The target is an HTH merR-type domain-containing protein from unclassified Candidatus Omnitrophota.

Target sequence: MSVLQLFMIKDVARLSGHSIYTLKFYLNLGLIKEVGRSPETRFRYFDDSTLERLSRIRAFRKQGKSLAEIQSLVADC

Starting nanobody, numbered sequentially along its chain: QVQLVESGGGLVQAGGSLRLSCAASGFTFDPIKMAWYRQAPGKEREWVAAIYVRVGLTKYADSVKGRFTISRDNAKNTVYLQMNSLKPEDTAVYYCYVLIDGSYWGQGTQVTVSA

Every structure here is a computed model of target and binder, and every binding outcome is a prediction, not a measurement.

## Variant 1: G102Y

Does G102Y, in the binder's CDR3, favour binding or disfavour it?

Result: It is predicted to disfavour it. Gly102 only grazes the target's Ser55, and with tyrosine there the complex has no reliable modelled arrangement. A large ring may not fit where there was no side chain, though no contacts are available to confirm this. The starting design remains the reference, the best so far.

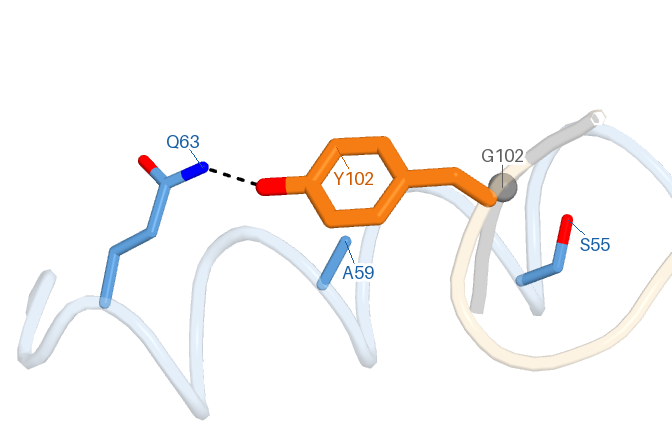
G102Y near target Ser55, Ala59 and Gln63, with the old side chain in gray, the new one in orange and target residues in blue. Here and below, any dashes link polar atoms that lie close in one sampled model; some don't hold up in repeat predictions, and the text doesn't count them.

## Variant 2: D101Y

Would the D101Y variant be preferred over the reference for engaging the target?

Result: Yes, it is predicted to bind better. Asp101 in CDR3 rests against the target's Ala59, whereas Tyr101 also reaches Arg58 and Lys62 on the same helix. An aromatic ring can lie along the hydrocarbon stems of arginine and lysine, which plausibly explains the gain. This variant becomes the reference.

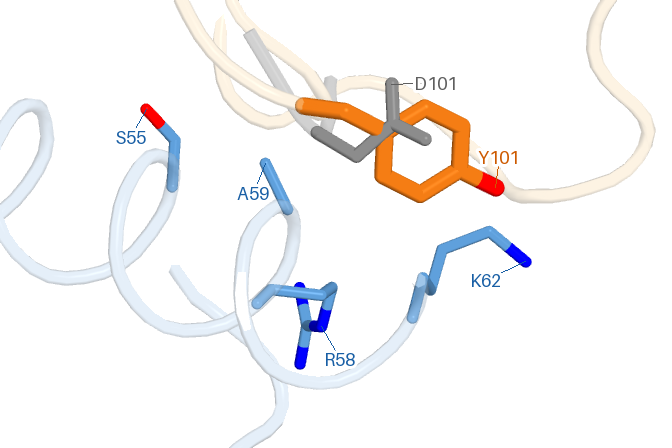
D101Y with target Ser55, Arg58, Ala59 and Lys62.

## Variant 3: L99I

What does L99I do to binding?

Result: It disfavours binding in the prediction. Leu99 in CDR3 lies against the target's helical residues Leu51, Glu52 and Ser55, but the Ile99 variant cannot be placed with confidence. Isoleucine has the same atoms as leucine and branches closer to the backbone, so shape is the likely problem. Leu99 stays.

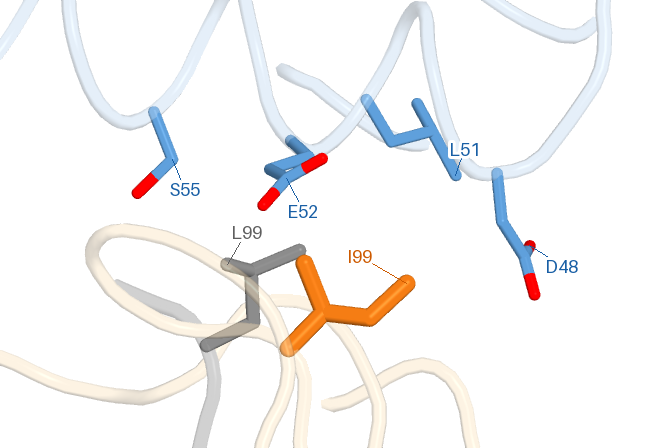
L99I with target Asp48, Leu51, Glu52 and Ser55.

## Variant 4: I100V

Does I100V reduce how well the binder holds onto the target?

Result: No, the modelled hold is about the same. Ile100 in CDR3 just brushes the target's Ser55, and Val100 brushes Ser55 and Arg58. With so little contact, losing one carbon appears to matter little. The reference keeps Ile100.

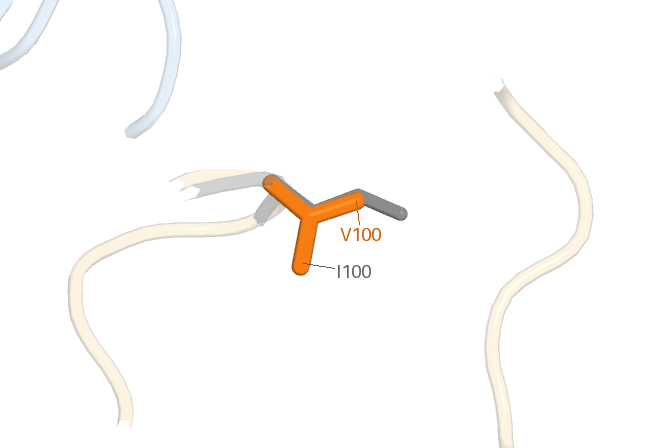
I100V, with no target residue close enough to be drawn.

## Variant 5: R54G

Is R54G an upgrade?

Result: No, a predicted downgrade. Arg54 in CDR2 leans on the target's Ser16 and Gly17, where a helix gives way to a loop. With glycine, no dependable pose emerges. Removing the side chain presumably costs that contact and may loosen CDR2. Arg54 is retained.

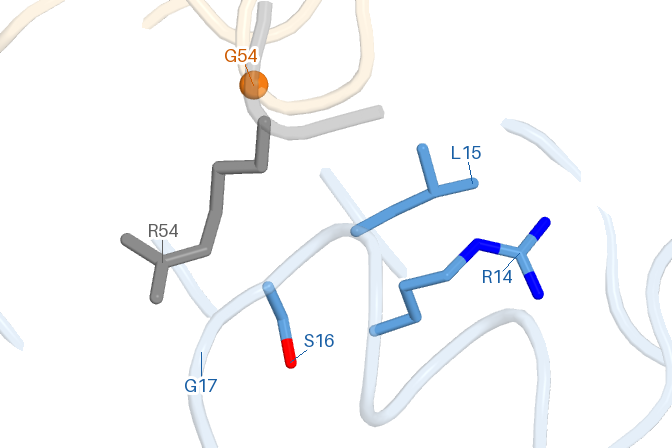
R54G with target Arg14, Leu15, Ser16 and Gly17.

## Variant 6: Y52P

Does Y52P favour binding or disfavour it?

Result: It strongly disfavours predicted binding. Tyr52 in CDR2 sits against the target's Phe7, Leu15, Asp48 and Leu51, and hydrogen-bonds to Asp48. The proline variant has no trustworthy pose. Proline offers neither the broad ring nor the hydroxyl, and it constrains the backbone, so several losses may add up. The reference is unchanged.

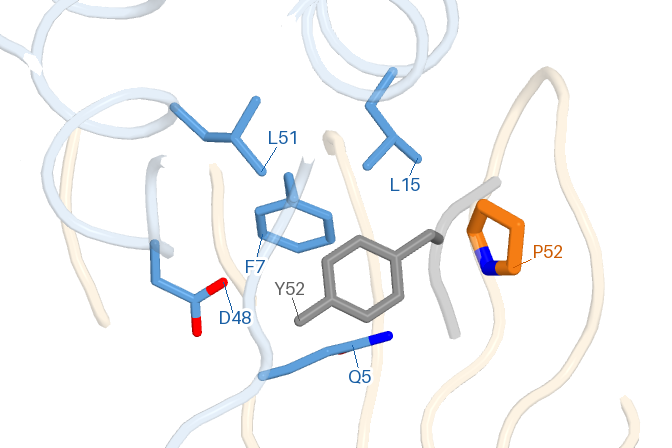
Y52P with target Gln5, Phe7, Leu15, Asp48 and Leu51.

## Variant 7: L99V

Would the L99V variant engage the target better than the reference?

Result: No, the reference is expected to bind better. As with isoleucine, Leu99's fit against the target's Leu51, Glu52 and Ser55 gives way to an uncertain pose. Valine and isoleucine both branch at the first side-chain carbon, suggesting that this spot needs leucine's more distant fork. Leu99 stays.

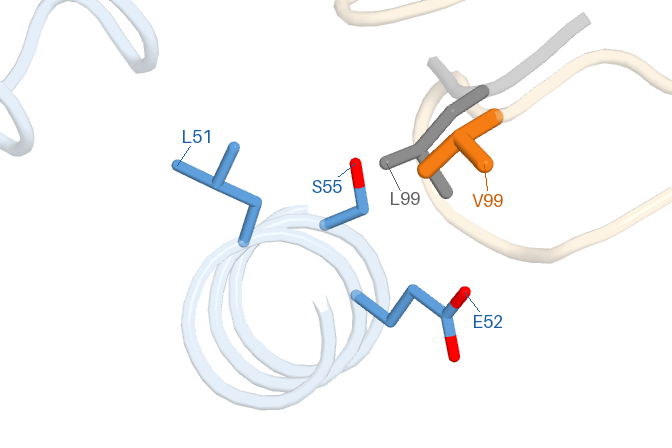
L99V with target Leu51, Glu52 and Ser55.

## Variant 8: F29D

How does F29D affect binding?

Result: It favours binding in the model. Phe29 in CDR1 rests on the target's Arg58, while Asp29 instead forms a salt bridge with the target's Lys62. A negative charge probably suits this basic stretch of helix. F29D joins D101Y in the new reference.

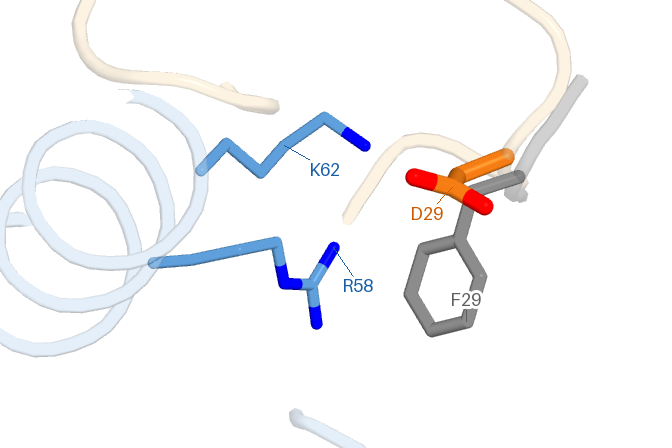
F29D with target Arg58 and Lys62.

## Variant 9: G102Q

Does G102Q weaken the binder's hold?

Result: Yes, the predicted hold is reduced. In the current reference, the backbone of Gly102 hydrogen-bonds to the target's Ser55, whereas Gln102 only skims that residue. The binder's Tyr101 also loses target Arg58, and its Arg54 leaves target Ser16. Arg54 does move away from the like charge of Arg58, but that apparently does not compensate. Gly102 is kept.

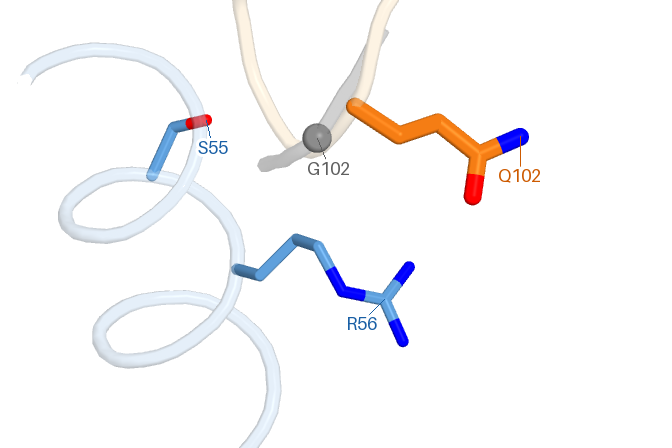
G102Q with target Ser55 and Arg56.

## Variant 10: I32A

Is I32A an upgrade?

Result: No, it is computed to be a downgrade. Ile32 in CDR1 presses against the target's Leu51 and Ser55, while Ala32 makes only faint contact with target Leu15. The binder's Arg54 gains a hydrogen bond to the Leu15 backbone, but the lost hydrophobic bulk seems to count for more. Ile32 remains.

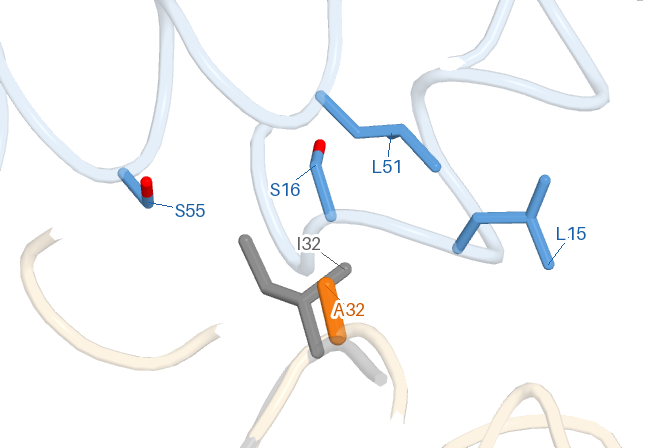
I32A with target Leu15, Ser16, Leu51 and Ser55.

## Variant 11: G102A

Does G102A favour binding or disfavour it?

Result: It disfavours predicted binding by a large margin. Ala102 has no consistent contact with the target, and the backbone hydrogen bond to target Ser55 passes from the binder's Gly102 to its Ile100. Even a methyl group seems to rearrange CDR3, perhaps because the loop needs a backbone shape that glycine adopts most easily. The reference stands.

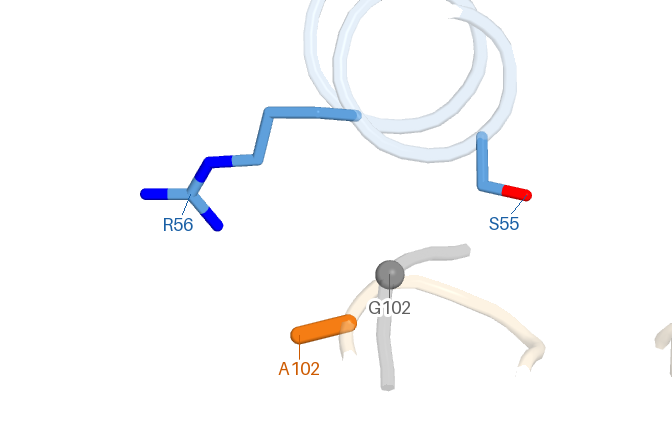
G102A with target Ser55 and Arg56.

## Variant 12: V55L

Would the V55L variant be preferred over the reference?

Result: Yes, it is predicted to bind far better. The binder's Val55, in CDR2, contacts only the target's Arg14, while Leu55 reaches Phe7, Asp11, Arg14 and Leu15. The longer side chain probably fills a patch formed by the two hydrophobic residues and the stems of the charged ones.

Other contacts adjust too. The binder's Ile32 gains target Leu15, Tyr52 gains target Gln5, and Arg54 trades target Ser16 and Gly17 for Arg14. The salt bridge from binder Asp29 to target Lys62 is lost. V55L is carried forward in the new reference.

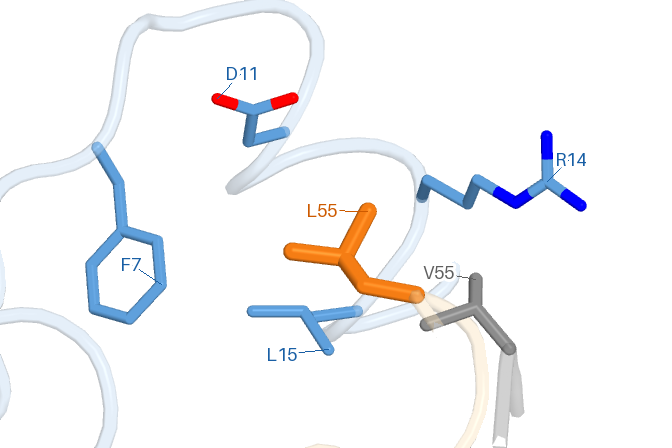
V55L with target Phe7, Asp11, Arg14 and Leu15.

## Variant 13: G102A

With Leu55 in the binder, what does G102A do to binding?

Result: It disfavours binding in this model too. Gly102's backbone hydrogen bond to target Ser55 again passes to Ile100, and Ala102 hardly meets Ser55. The binder's Ile32 loses target Leu15 and Ser55, and its Leu99 loses Ser55 as well. The disturbance seems to spread beyond the mutated residue. Gly102 stays.

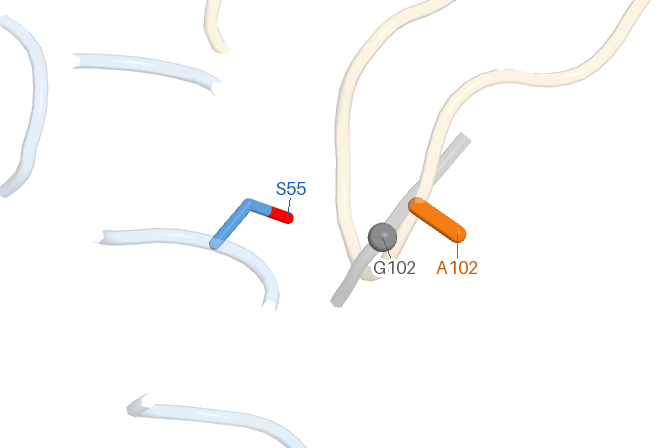
G102A with target Ser55.

## Variant 14: G102Y

Does G102Y reduce the hold of the current reference?

Result: Yes, the predicted hold is greatly reduced. Tyr102 does make contacts, lying against target Ala59 and hydrogen-bonding to target Gln63, and the binder's Tyr97 gains a hydrogen bond to target Glu52. However, Gly102's backbone bond to target Ser55 shifts to Ile100, Tyr101 loses Ala59, and Ile32 loses Ser55. New contacts apparently cannot repay the loss of the arrangement that glycine allows. The reference is unchanged.

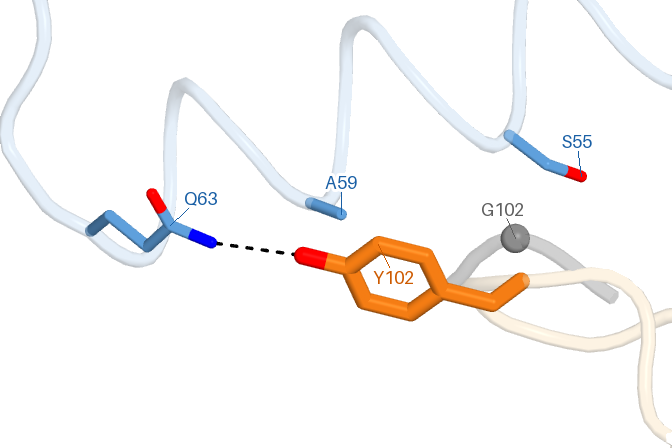
G102Y with target Ser55, Ala59 and Gln63.

## Variant 15: I100L

Is I100L an upgrade?

Result: No, a large predicted downgrade. Ile100 grazes target Ser55 and Leu100 grazes Glu52 and Ser55, so the local contacts explain little. The whole pose shifts, however. The binder's Ile32, Tyr52 and Arg54 lose target Leu15, Gln5 and Arg14 respectively, while Asp29 regains Lys62 and Arg54 regains Gly17. Since valine was tolerated in an earlier reference, branching next to the backbone may help shape CDR3 here. Ile100 is kept.

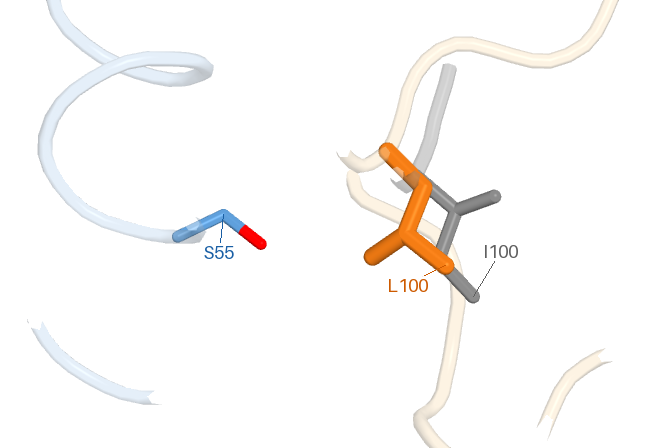
I100L with target Ser55, the old binder laid onto the new pose.

## Variant 16: R54I

Does R54I favour binding or disfavour it?

Result: It is predicted to disfavour it heavily. Arg54 now lies along the target's Arg14 and Leu15, with a backbone hydrogen bond to Arg14, whereas Ile54 contacts only Ser16. The binder's Leu55 loses target Phe7 and Asp11, and Tyr52 loses target Gln5. Binder Asp29 regains its salt bridge to Lys62 and binder Lys59 hydrogen-bonds to Gln5, apparently without making up the loss. As glycine also fared worse, arginine's long, flexible side chain may help seat CDR2. Arg54 stays.

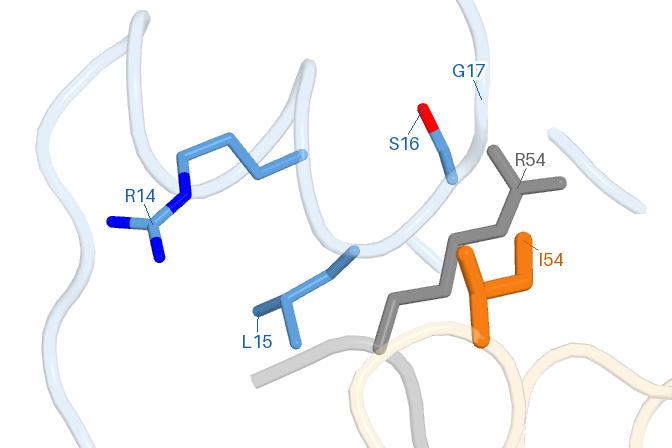
R54I with target Arg14, Leu15, Ser16 and Gly17.

## What this target wants from a binder

The best design is variant 12, carrying F29D, V55L and D101Y. It has a confidently modelled interface and is predicted to bind far better than the starting nanobody.

Final sequence: QVQLVESGGGLVQAGGSLRLSCAASGFTDDPIKMAWYRQAPGKEREWVAAIYVRLGLTKYADSVKGRFTISRDNAKNTVYLQMNSLKPEDTAVYYCYVLIYGSYWGQGTQVTVSA

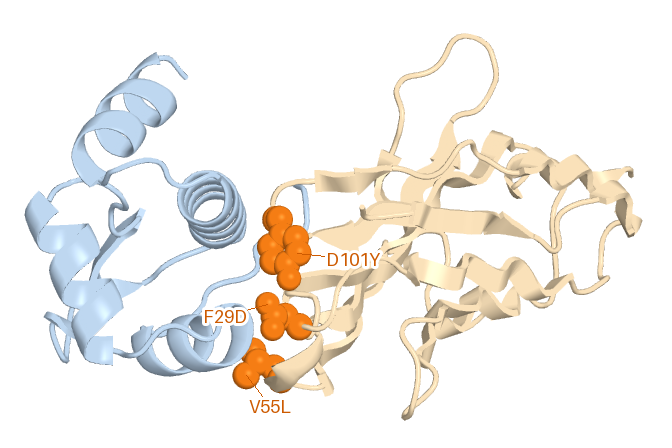
The whole final complex, with the target in pale blue, the binder in pale orange and the side chains that differ from the start as orange spheres.

The predictions favour hydrophobic cover for the target's Phe7, Leu15 and Leu51, supplied by the binder's Ile32, Tyr52 and Leu55. Tyr52 also hydrogen-bonds to target Asp48, which forms a salt bridge with the binder's untested Lys33. Binder Arg54 is favoured beside target Arg14 and Leu15.

Along the target helix from Leu51 to Lys62, the predictions favour leucine at binder position 99, isoleucine or valine at 100, tyrosine at 101 and glycine at 102, whose backbone bonds to target Ser55. Aspartate beats phenylalanine at binder position 29, although its salt bridge is absent from the final model.

They argue against shrinking the binder's Ile32, putting proline at 52, glycine or isoleucine at 54, early branching at 99, leucine at 100, and every side chain tried at 102. Above all, they disfavour new contacts that come at the cost of how CDR2 and CDR3 sit on the target.